# An antibody Fv against ferrous iron transport protein A

Target, ferrous iron transport protein A from a Nitrososphaeria archaeon: MVERSMDYDAGSKPLNVYPLSIIEEGKTVKIVKIVGGRGLVRRLYEIGLLPGAEIQVLRNSKHGPVIIRNSLSGTFSLGFGVAKKIMVEVMQ

Starting Fv, heavy chain (HC) and light chain (LC) variable domains: VH: EVQLVESGGGLVQPGGSLRLSCAASGFTSDFDMIHWVRQAPGKGLEWVGAIFWDDGDTNYADSVKGRFTISADTSKNTAYLQMNSLRAEDTAVYYCARSPIPPNGGSLDYWGQGTLVTVSS VL: DIQMTQSPSSLSASVGDRVTITCRASQVIIYLLAWYQQKPGKAPKLLIYAASRLQSGVPSRFSGSGSGTDFTLTISSLQPEDFATYYCQQDYTTPYTFGQGTKVEIK

Predicted complex (target, then binder):
């Protein structure tokens, strides 16, 4: 019996969730969660970086600050240590 | 393969201190977290806190904040839970568990066997 | 803190039955919900992560569904080895709280 594979074709495929620190320049991503203490979470929320927010990666050298644009709150520089704790999904 | 082994549990009096160890091996990512989770006898699971393996950043449940400290010594592949000012309600089996950051997003996919801490007069 | 409420607290079922356990979060956690199985005297074992994704090595009779605040673990055909207590956990924000557990007893 061969169902066309695919109401569940990639049942074990990995989540499409990555640290912001590895996202290529030009990509638009959606924040899924922030993995950190309450202080980090609060500071990021204050600048509009909260779950559900869409951001564009403007620059990422993969070893220094990540420059992002949040369409609602502007452009921000995030240190690499902060960016690695922001989990995002890549948008199409 | 990730393996976790807890040690250091035992009997301690109220107000006392105890340090638990979590010997870890097989980490494949710089982004792993080690969590401590406890379970009182006959009760459910309670998250205690966690540490980022690579930079030592920590988070704690309110019930233990100020009394418990999580640390790691990556040269020994070991995380620690320092428990101070112990109370009877801290009596539990203490587990360490790992979450990989990507791709799993924080779920606890590997657990140690647990170590029992009894706080009793 | 986000409270996780499981229902029922316990249930009894026969081998072959379909078993459904629910978990409700006190606030939206999108899909950041895991399910664990714990047998007596053993550490918990991850079954489901991200609400619906099956962990490697877990039998396909286990499935998860839901998003937002309401989540379900389903065992499609209960087996004798499924006698255990099941826990949900949100991993949306610290503290990463667990539900109180659901004990599944096999008749």
């Amino acid at each position: 019996m061969v169902e066309r594979s695919m109401d569940y074709d990639a049942g074990s495929k990995p989540l499409n969730v990555y640290p912001l620190s590895i996202i290529e320049e030009g990509k638009t991503v959606k924040i899924v969660k922030i993995v950190g203490g309450r202080g980090l979470v609060r500071r990021l929320y204050e600048i509009g970086l909260l779950p559900g927010a869409e951001i564009q990666v403007l620059r990422n050298s993969k070893h220094g600050p990540v420059i992002i644009r949040n369409s609602l709150s502007g452009t921000f520089s995030l240190g690499f240590g902060v960016a690695k704790k922001i989990m995002v999904e890549v948008m199409q | 393969e990730v393996q976790l082994v807890e040690s250091g549990g035992g009997l301690v009096q109220p107000g006392g201190s105890l340090r638990l160890s979590c010997a870890a091996s097989g980490f494949t990512s710089d982004f792993d977290m080690i969590h401590w989770v406890r379970q009182a006898p006959g009760k459910g699971l309670e998250w205690v806190g966690a540490i980022f393996w690579d930079d030592g950043d920590t988070n704690y449940a309110d019930s233990v904040k100020g009394r418990f400290t999580i640390s790691a010594d990556t040269s020994k592949n070991t995380a620690y839970l320092q428990m101070n000012s112990l109370r009877a309600e801290d009596t539990a089996v203490y587990y360490c568990a790992r979450s990989p950051i990507p791709p799993n997003g924080g779920s606890l996919d590997y657990w140690g066997q647990g170590t029992l801490v009894t706080v009793s007069s | 803190d986000i409270q996780m409420t499981q229902s029922p607290s316990s249930l009894s079922a026969s081998v072959g039955d379909r078993v459904t356990i629910t978990c409700r979060a006190s606030q939206v956690i999108i899909y950041l919900l895991a399910w664990y199985q714990q047998k007596p005297g053993k550490a918990p074992k991850l079954l489901i992560y991200a609400a619906s994704r099956l962990q490697s090595g877990v039998p396909s009779r286990f499935s998860g569904s839901g998003s937002g605040t309401d989540f379900t673990l389903t065992i499609s055909s209960l087996q004798p080895e499924d006698f255990a207590t099941y826990y949900c956990q949100q991993d949306y924000t610290t503290p990463y709280t667990f539900g109180q557990g659901t004990k599944v007893e096999i008749k």

The site combines nonpolar patches with basic side chains. Target L15, P19, V32, V35 and M87 offer hydrophobic surface, K33 lies on a strand, and G36 and G37 expose loop backbone. Helical K84 and K85 pair with HC D54, D55 and D57, while R38 meets HC D62 and LC D1.

The structures here are models, so every effect on binding is a prediction, not a measurement. Each step mutates the template, the best design so far. Binder residues carry HC or LC and are numbered sequentially along each chain; unprefixed residues belong to the target.

## Step 1: HC N59T

HC N59, in CDR-H2, hydrogen-bonds to the backbone of G37. With threonine there, predicted affinity is about the same, and the template stays. The shorter side chain only grazes G37, suggesting that the hydrogen bond contributes little.

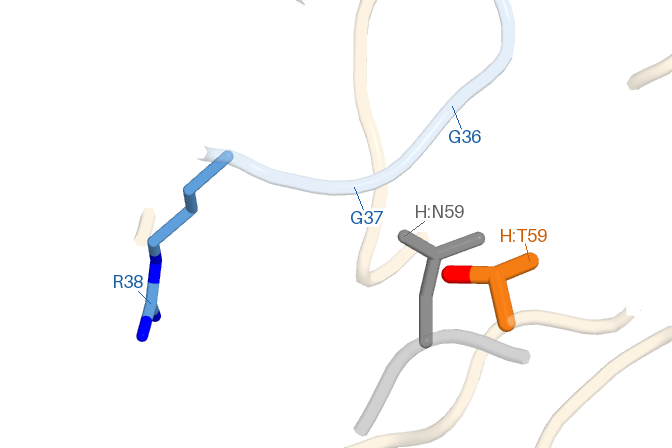
HC N59T beside G36, G37 and R38, with the old side chain gray, the new one orange and target residues blue. Dashes in these pictures mark polar contacts in a single prediction; a bond that most other predictions lack is treated as absent in the text.

## Step 2: HC G105L

HC G105, in CDR-H3, has no side chain and no lasting contact with the target. The leucine variant is predicted to bind more tightly and becomes the template. HC L105 lies against L15 and V17, and its backbone hydrogen-bonds to K33. HC F31 and P102 also gain contacts with P19 and Y18, respectively. The likely benefit is burial of nonpolar surface that glycine leaves uncovered.

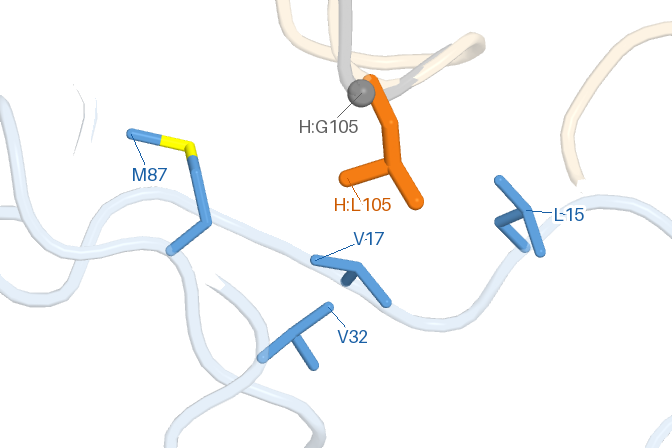
HC G105L with L15, V17, V32 and M87.

## Step 3: HC L105F, LC L32S and LC Y49R

HC L105 covers L15 and V17, LC L32 in CDR-L1 meets V32 and K33, and framework LC Y49 rests on L15. Together the mutations are expected to hurt, and they are dropped. HC F105 still reaches L15 and V17 but lacks the backbone bond to K33. LC S32 only brushes K33, and LC R49 leaves the target. Lost hydrophobic cover may outweigh the contacts gained nearby at Y8 and A10.

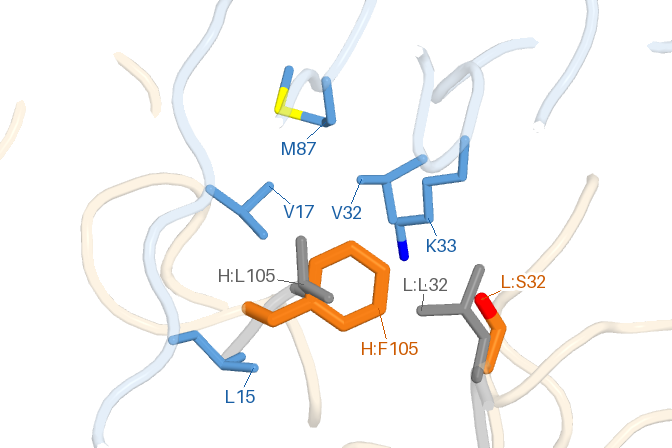
HC L105F and LC L32S with L15, V17, V32, K33 and M87.

## Step 4: HC N104E, LC R53D and LC Y96T

LC R53, in CDR-L2, hydrogen-bonds to the K13 backbone and leans on L15. HC N104 lightly touches L15, as LC Y96 does K33 and V35. This combination ranks far worse and is discarded. LC D53 forms a salt bridge with K13, but the other new residues lose touch and the pose shifts, taking HC L105 and LC Y49 off L15. The new charge pairing seems a poor exchange for that packing.

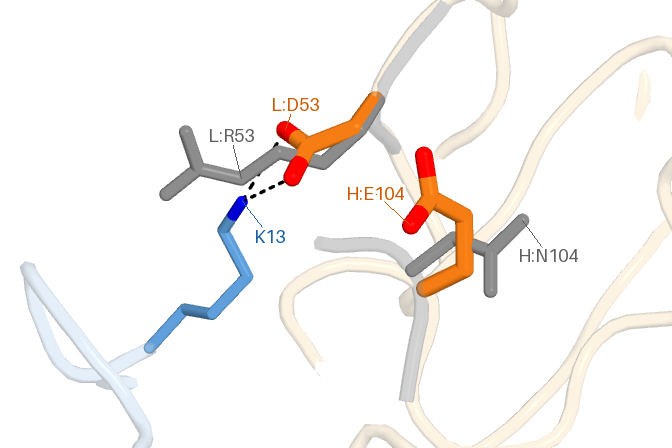
LC R53D and HC N104E with K13, the old binder superimposed on the new pose.

## Step 5: HC F52W and LC T94S

HC F52, in CDR-H2, sits against V35 and K85, while LC T94, in CDR-L3, hydrogen-bonds to the G36 backbone. Predicted affinity is higher, and both mutations enter the template. HC W52 extends the packing to K84 and hydrogen-bonds to the V35 backbone; LC S94 merely skims G36. Tryptophan is the plausible contributor, offering a broad face to the lysines' aliphatic stems and a ring NH that phenylalanine lacks, though the mutations are not separated.

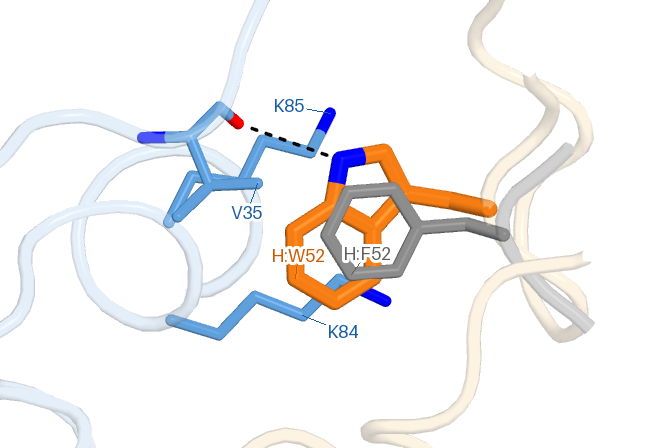
HC F52W with V35, K84 and K85.

## Step 6: HC W52F and LC R53K

HC W52 spans V35, K84 and K85, and LC R53 contacts G11, K13 and L15. The variant is predicted to bind more weakly, so the template stands. LC K53 preserves the K13 hydrogen bond and the L15 contact, whereas HC F52 is left with a faint touch on K84. Removing the indole is therefore the likelier cause.

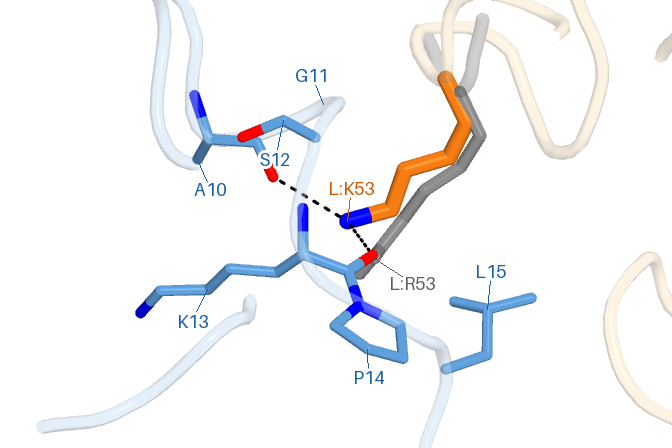
LC R53K beside the target segment from A10 to L15.

## Step 7: HC F31Y and LC L32F

HC F31, in CDR-H1, lies against P19 and K84, and LC L32 now contacts just K33. The pair is expected to help and is carried forward. HC Y31 keeps its packing and adds a hydrogen bond to S21, while LC F32 covers both V32 and K33. Around K33, LC D91 gains a salt bridge and LC Y92 a packing contact. Either the new hydroxyl or the closer enclosure of K33 could account for the gain.

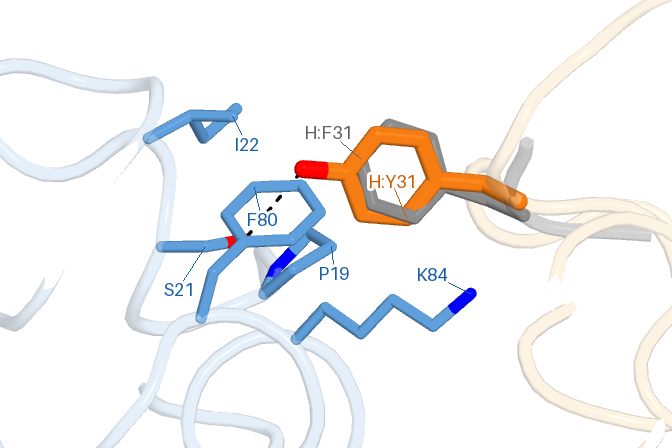
HC F31Y with P19, S21, I22, F80 and K84.

## Step 8: HC Y31R, N59K, P103R and L105V

HC Y31 engages P19, S21 and K84, HC N59 rests on G37, HC P103 grazes L15, and HC L105 meets L15, V17 and K33. The design ranks far worse and is set aside. It yields no reliable binding arrangement, so its contacts cannot be interpreted. Adding positive charge opposite a basic site while shortening a hydrophobic side chain is a plausible, unconfirmed explanation.

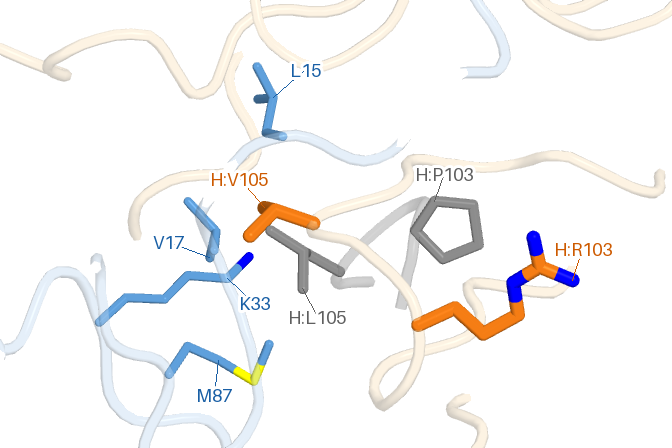
HC L105V and P103R with L15, V17, K33 and M87.

## Step 9: HC W52D, D57G and I101E with LC R53Y

HC W52 covers V35, K84 and K85, HC D57 pairs with K85, HC I101 in CDR-H3 touches M87, and LC R53 contacts K13 and L15. Predicted affinity is lower, and none of the mutations is kept. HC D52 makes a salt bridge to K84, but HC G57 and E101 fall out of contact. LC Y53 retains the arginine's partners and adds P14. Acidic groups apparently cannot stand in for nonpolar packing here, although the lost K85 bridge may also matter.

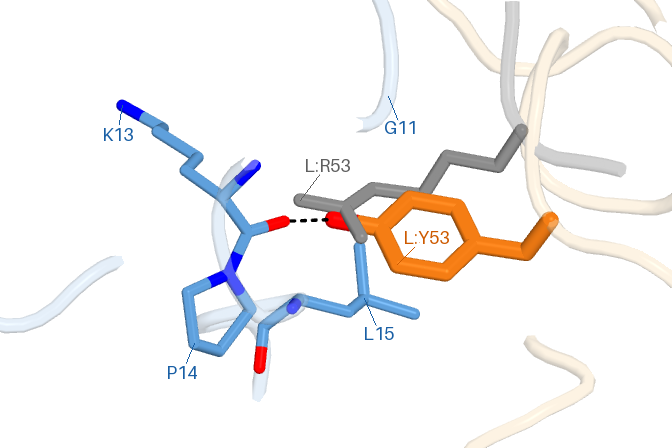
LC R53Y with G11, K13, P14 and L15.

## Step 10: HC M33L, P100D, P102I and S107A

HC M33, in CDR-H1, touches V35. In CDR-H3, HC P102 touches P19, while HC P100 and S107 stay clear of the target. This set ranks better and becomes the template. HC L33 and I102 keep the same partners, HC D100 and A107 remain out of contact, and HC L105 loses L15. The contacts do not explain the gain; replacing prolines may let the loop settle differently.

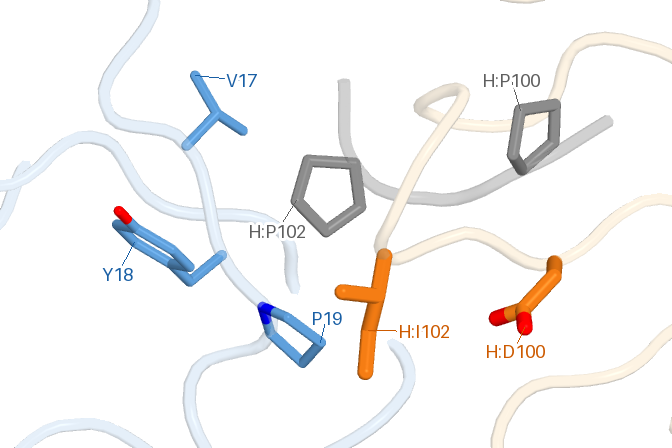
HC P102I and P100D with V17, Y18 and P19.

## Step 11: HC D32E

HC D32, in CDR-H1, makes no persistent contact with the target. Lengthening it leaves predicted affinity essentially unchanged, and aspartate stays. Glutamate carries the same charge and likewise finds no partner.

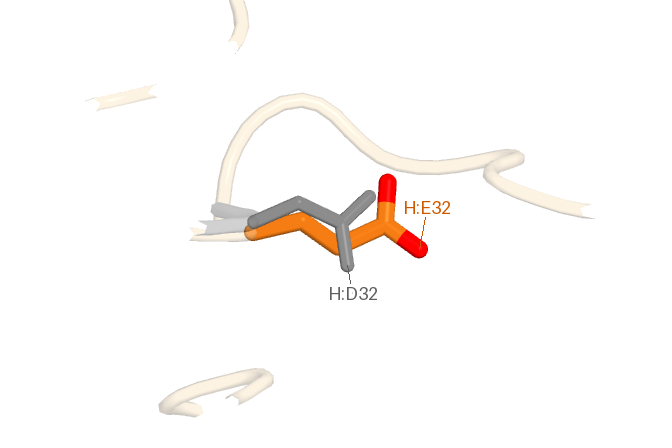
HC D32E, with no target residue near enough to be drawn.

## Step 12: HC I34L, LC I30L and LC R53N

HC I34 is away from the interface, LC I30 in CDR-L1 grazes V32, and LC R53 contacts K13, P14 and L15. The variant ranks about level with the template and is not adopted. HC L34 stays out of contact, LC L30 settles against V32, and LC N53 only skims K13 and L15. The gain and loss may cancel, or both may be minor.

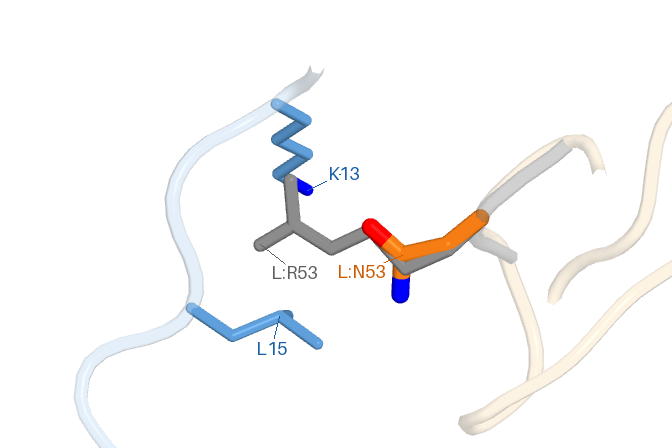
LC R53N with K13 and L15, the old binder superimposed on the new pose.

## Step 13: HC W52F and LC F32L

HC W52 engages V35, K84 and K85, and LC F32 covers V32 and K33. Restoring the starting residues is predicted to make binding far weaker, so the template holds. HC F52 retains only K85. LC L32 keeps its partners, but the LC D91 salt bridge to K33 disappears, as do HC D30's contacts with F80 and K84. The larger side chains may thus support neighboring interactions as well as their own.

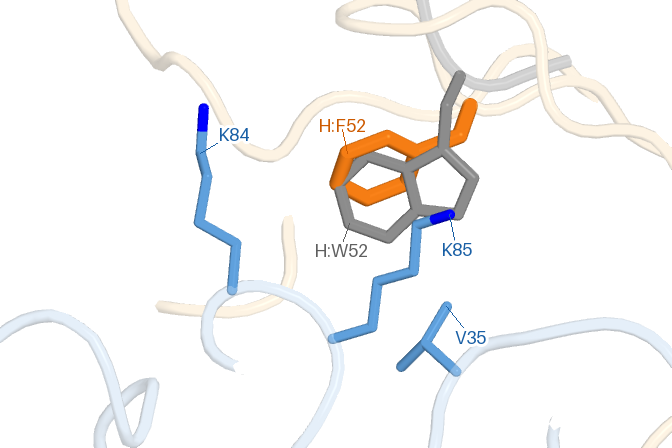
HC W52F with V35, K84 and K85.

## Step 14: LC Y31F and D91G

LC Y31, in CDR-L1, rests on L15. LC D91, in CDR-L3, holds K33 through a backbone hydrogen bond and a salt bridge. The mutations are expected to hurt and are not retained. LC F31 contacts V17 instead, and LC G91 keeps only the backbone bond. HC L105 regains L15 but loses its own bond to K33. A looser hold on that lysine is the likely cost.

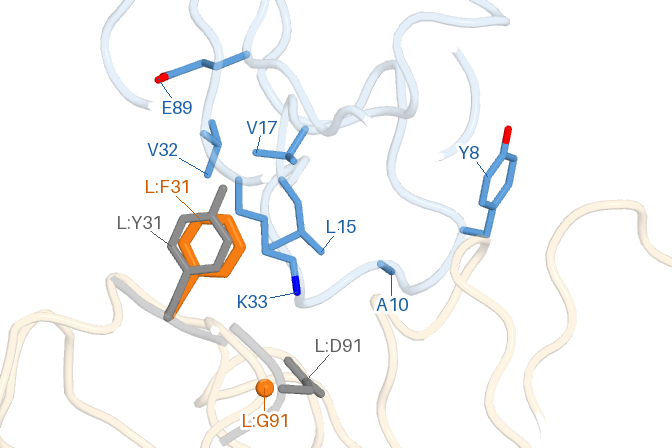
LC Y31F and D91G with nearby residues including L15, V17, K33 and E89.

## Step 15: HC P103E, LC I30L and LC T93A

HC P103 and LC T93, in the third CDR of each chain, have no stable target partners, and LC I30 grazes V32. The variant is predicted to bind more tightly and takes over as template. LC L30 fits against V32, HC E103 and LC A93 make no contact, and LC D1 regains a salt bridge to R38. Since LC I30L brought no net gain in step 12, it cannot simply take the credit. Added negative charge near a basic surface may contribute.

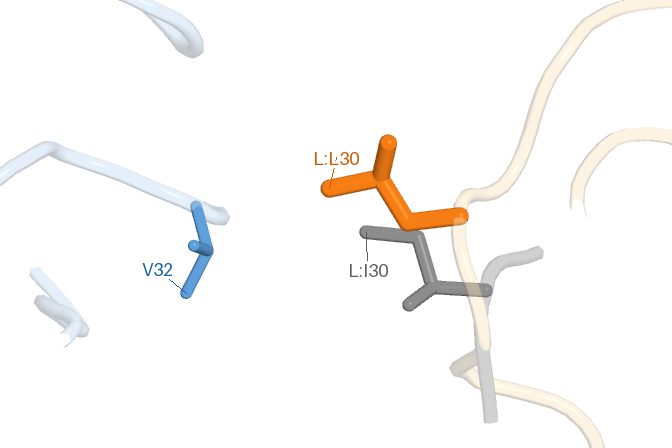
LC I30L with V32.

## Step 16: HC Y31F

HC Y31 lies against P19 and K84 and hydrogen-bonds to S21. Without its hydroxyl, the design ranks much the same, and tyrosine stays. HC F31 keeps the ring contacts but loses the bond to S21. That bond appears dispensable, which points indirectly to LC L32F as the useful mutation in step 7.

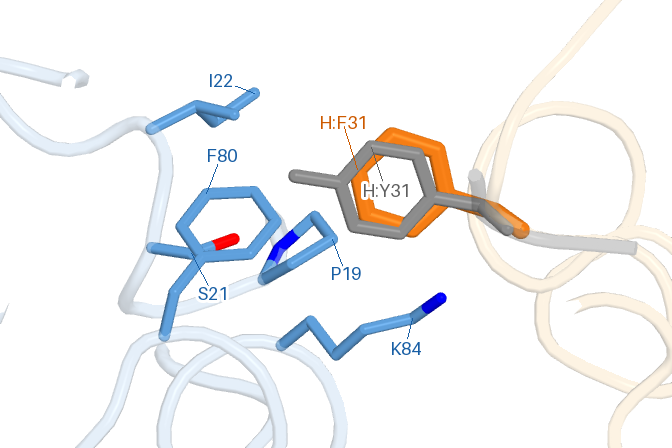
HC Y31F with P19, S21, I22, F80 and K84.

## Step 17: LC Y31F and R53K

LC Y31 touches L15 and V17, and LC R53 touches L15. The mutations are expected neither to help nor to hurt, and the template is unchanged. LC F31 keeps V17, while LC K53 only brushes K13 and P14. This tolerance suggests that the losses in steps 6 and 14 came mainly from HC W52F and LC D91G, respectively, though the backgrounds differ.

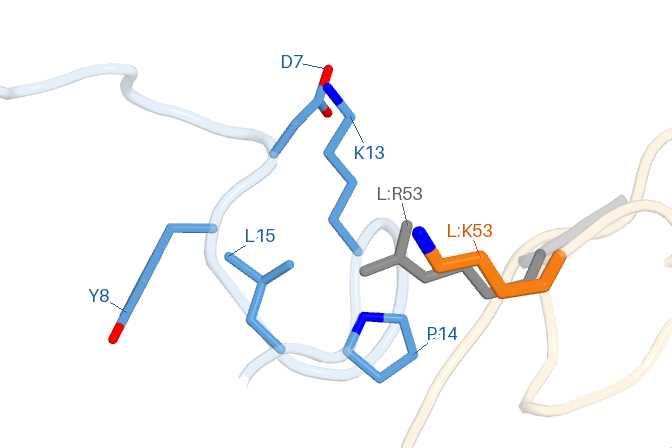
LC R53K with D7, Y8, K13, P14 and L15.

## Step 18: HC N59H

HC N59 rests against G37. Histidine makes no appreciable difference to predicted affinity and is not kept. Its ring reaches both G36 and G37, but as in step 1, altering contact with this glycine loop seems to matter little.

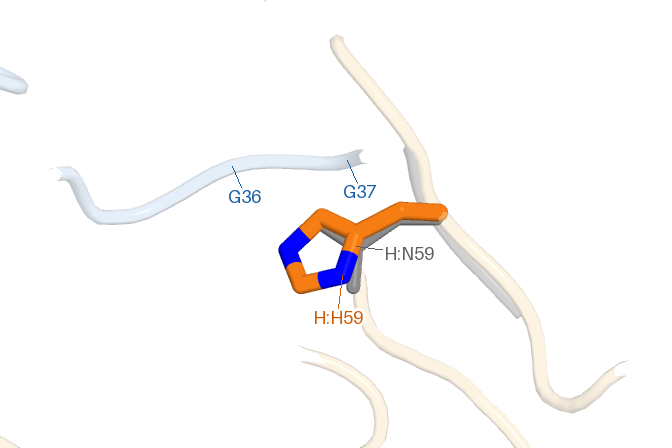
HC N59H with G36 and G37.

## The final design

The best design is the template from step 15. It ranks far better than the start, and its interface is modeled with confidence. It carries HC F31Y, M33L, F52W, P100D, P102I, P103E, G105L and S107A, with LC I30L, L32F, T93A and T94S.

Final Fv: VH: EVQLVESGGGLVQPGGSLRLSCAASGFTSDYDLIHWVRQAPGKGLEWVGAIWWDDGDTNYADSVKGRFTISADTSKNTAYLQMNSLRAEDTAVYYCARSDIIENLGALDYWGQGTLVTVSS VL: DIQMTQSPSSLSASVGDRVTITCRASQVILYFLAWYQQKPGKAPKLLIYAASRLQSGVPSRFSGSGSGTDFTLTISSLQPEDFATYYCQQDYASPYTFGQGTKVEIK

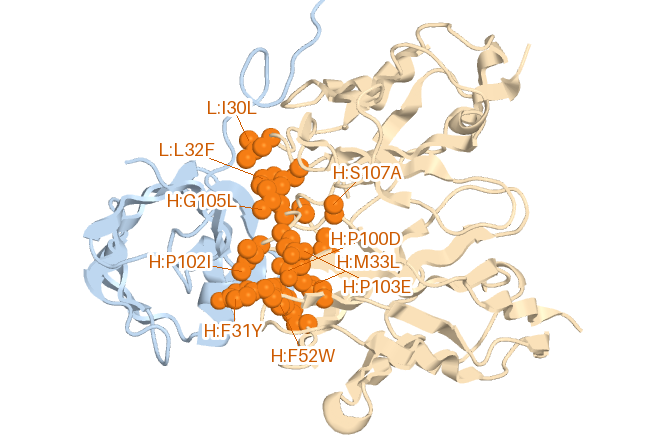
The final complex, with the target pale blue, the binder pale orange and side chains that differ from the start as orange spheres.

## What the target wants from a binder

The predictions favor hydrophobic packing flanked by acidic partners for the target's basic residues. Leucine at HC 105, against L15 and V17, has the most direct support. Evidence from combined mutations favors tryptophan at HC 52 for V35, K84 and K85, phenylalanine at LC 32 for V32 and K33, and aspartate at LC 91 to pair with K33.

Around these, the best model uses an aromatic ring at HC 31 and aliphatic side chains at HC 101 and 102 to cover P19, with HC I101 also reaching V35 and M87. Aspartates at HC 54, 55 and 57 meet K84 and K85, though their individual worth is untested. HC 59, LC 53 and the tyrosine hydroxyls at position 31 of both chains appear more forgiving.

The predictions disfavor combinations that shrink HC W52 or LC F32, remove the charge partner of K33, trade nonpolar packing for salt bridges, or add several positive charges opposite this basic surface.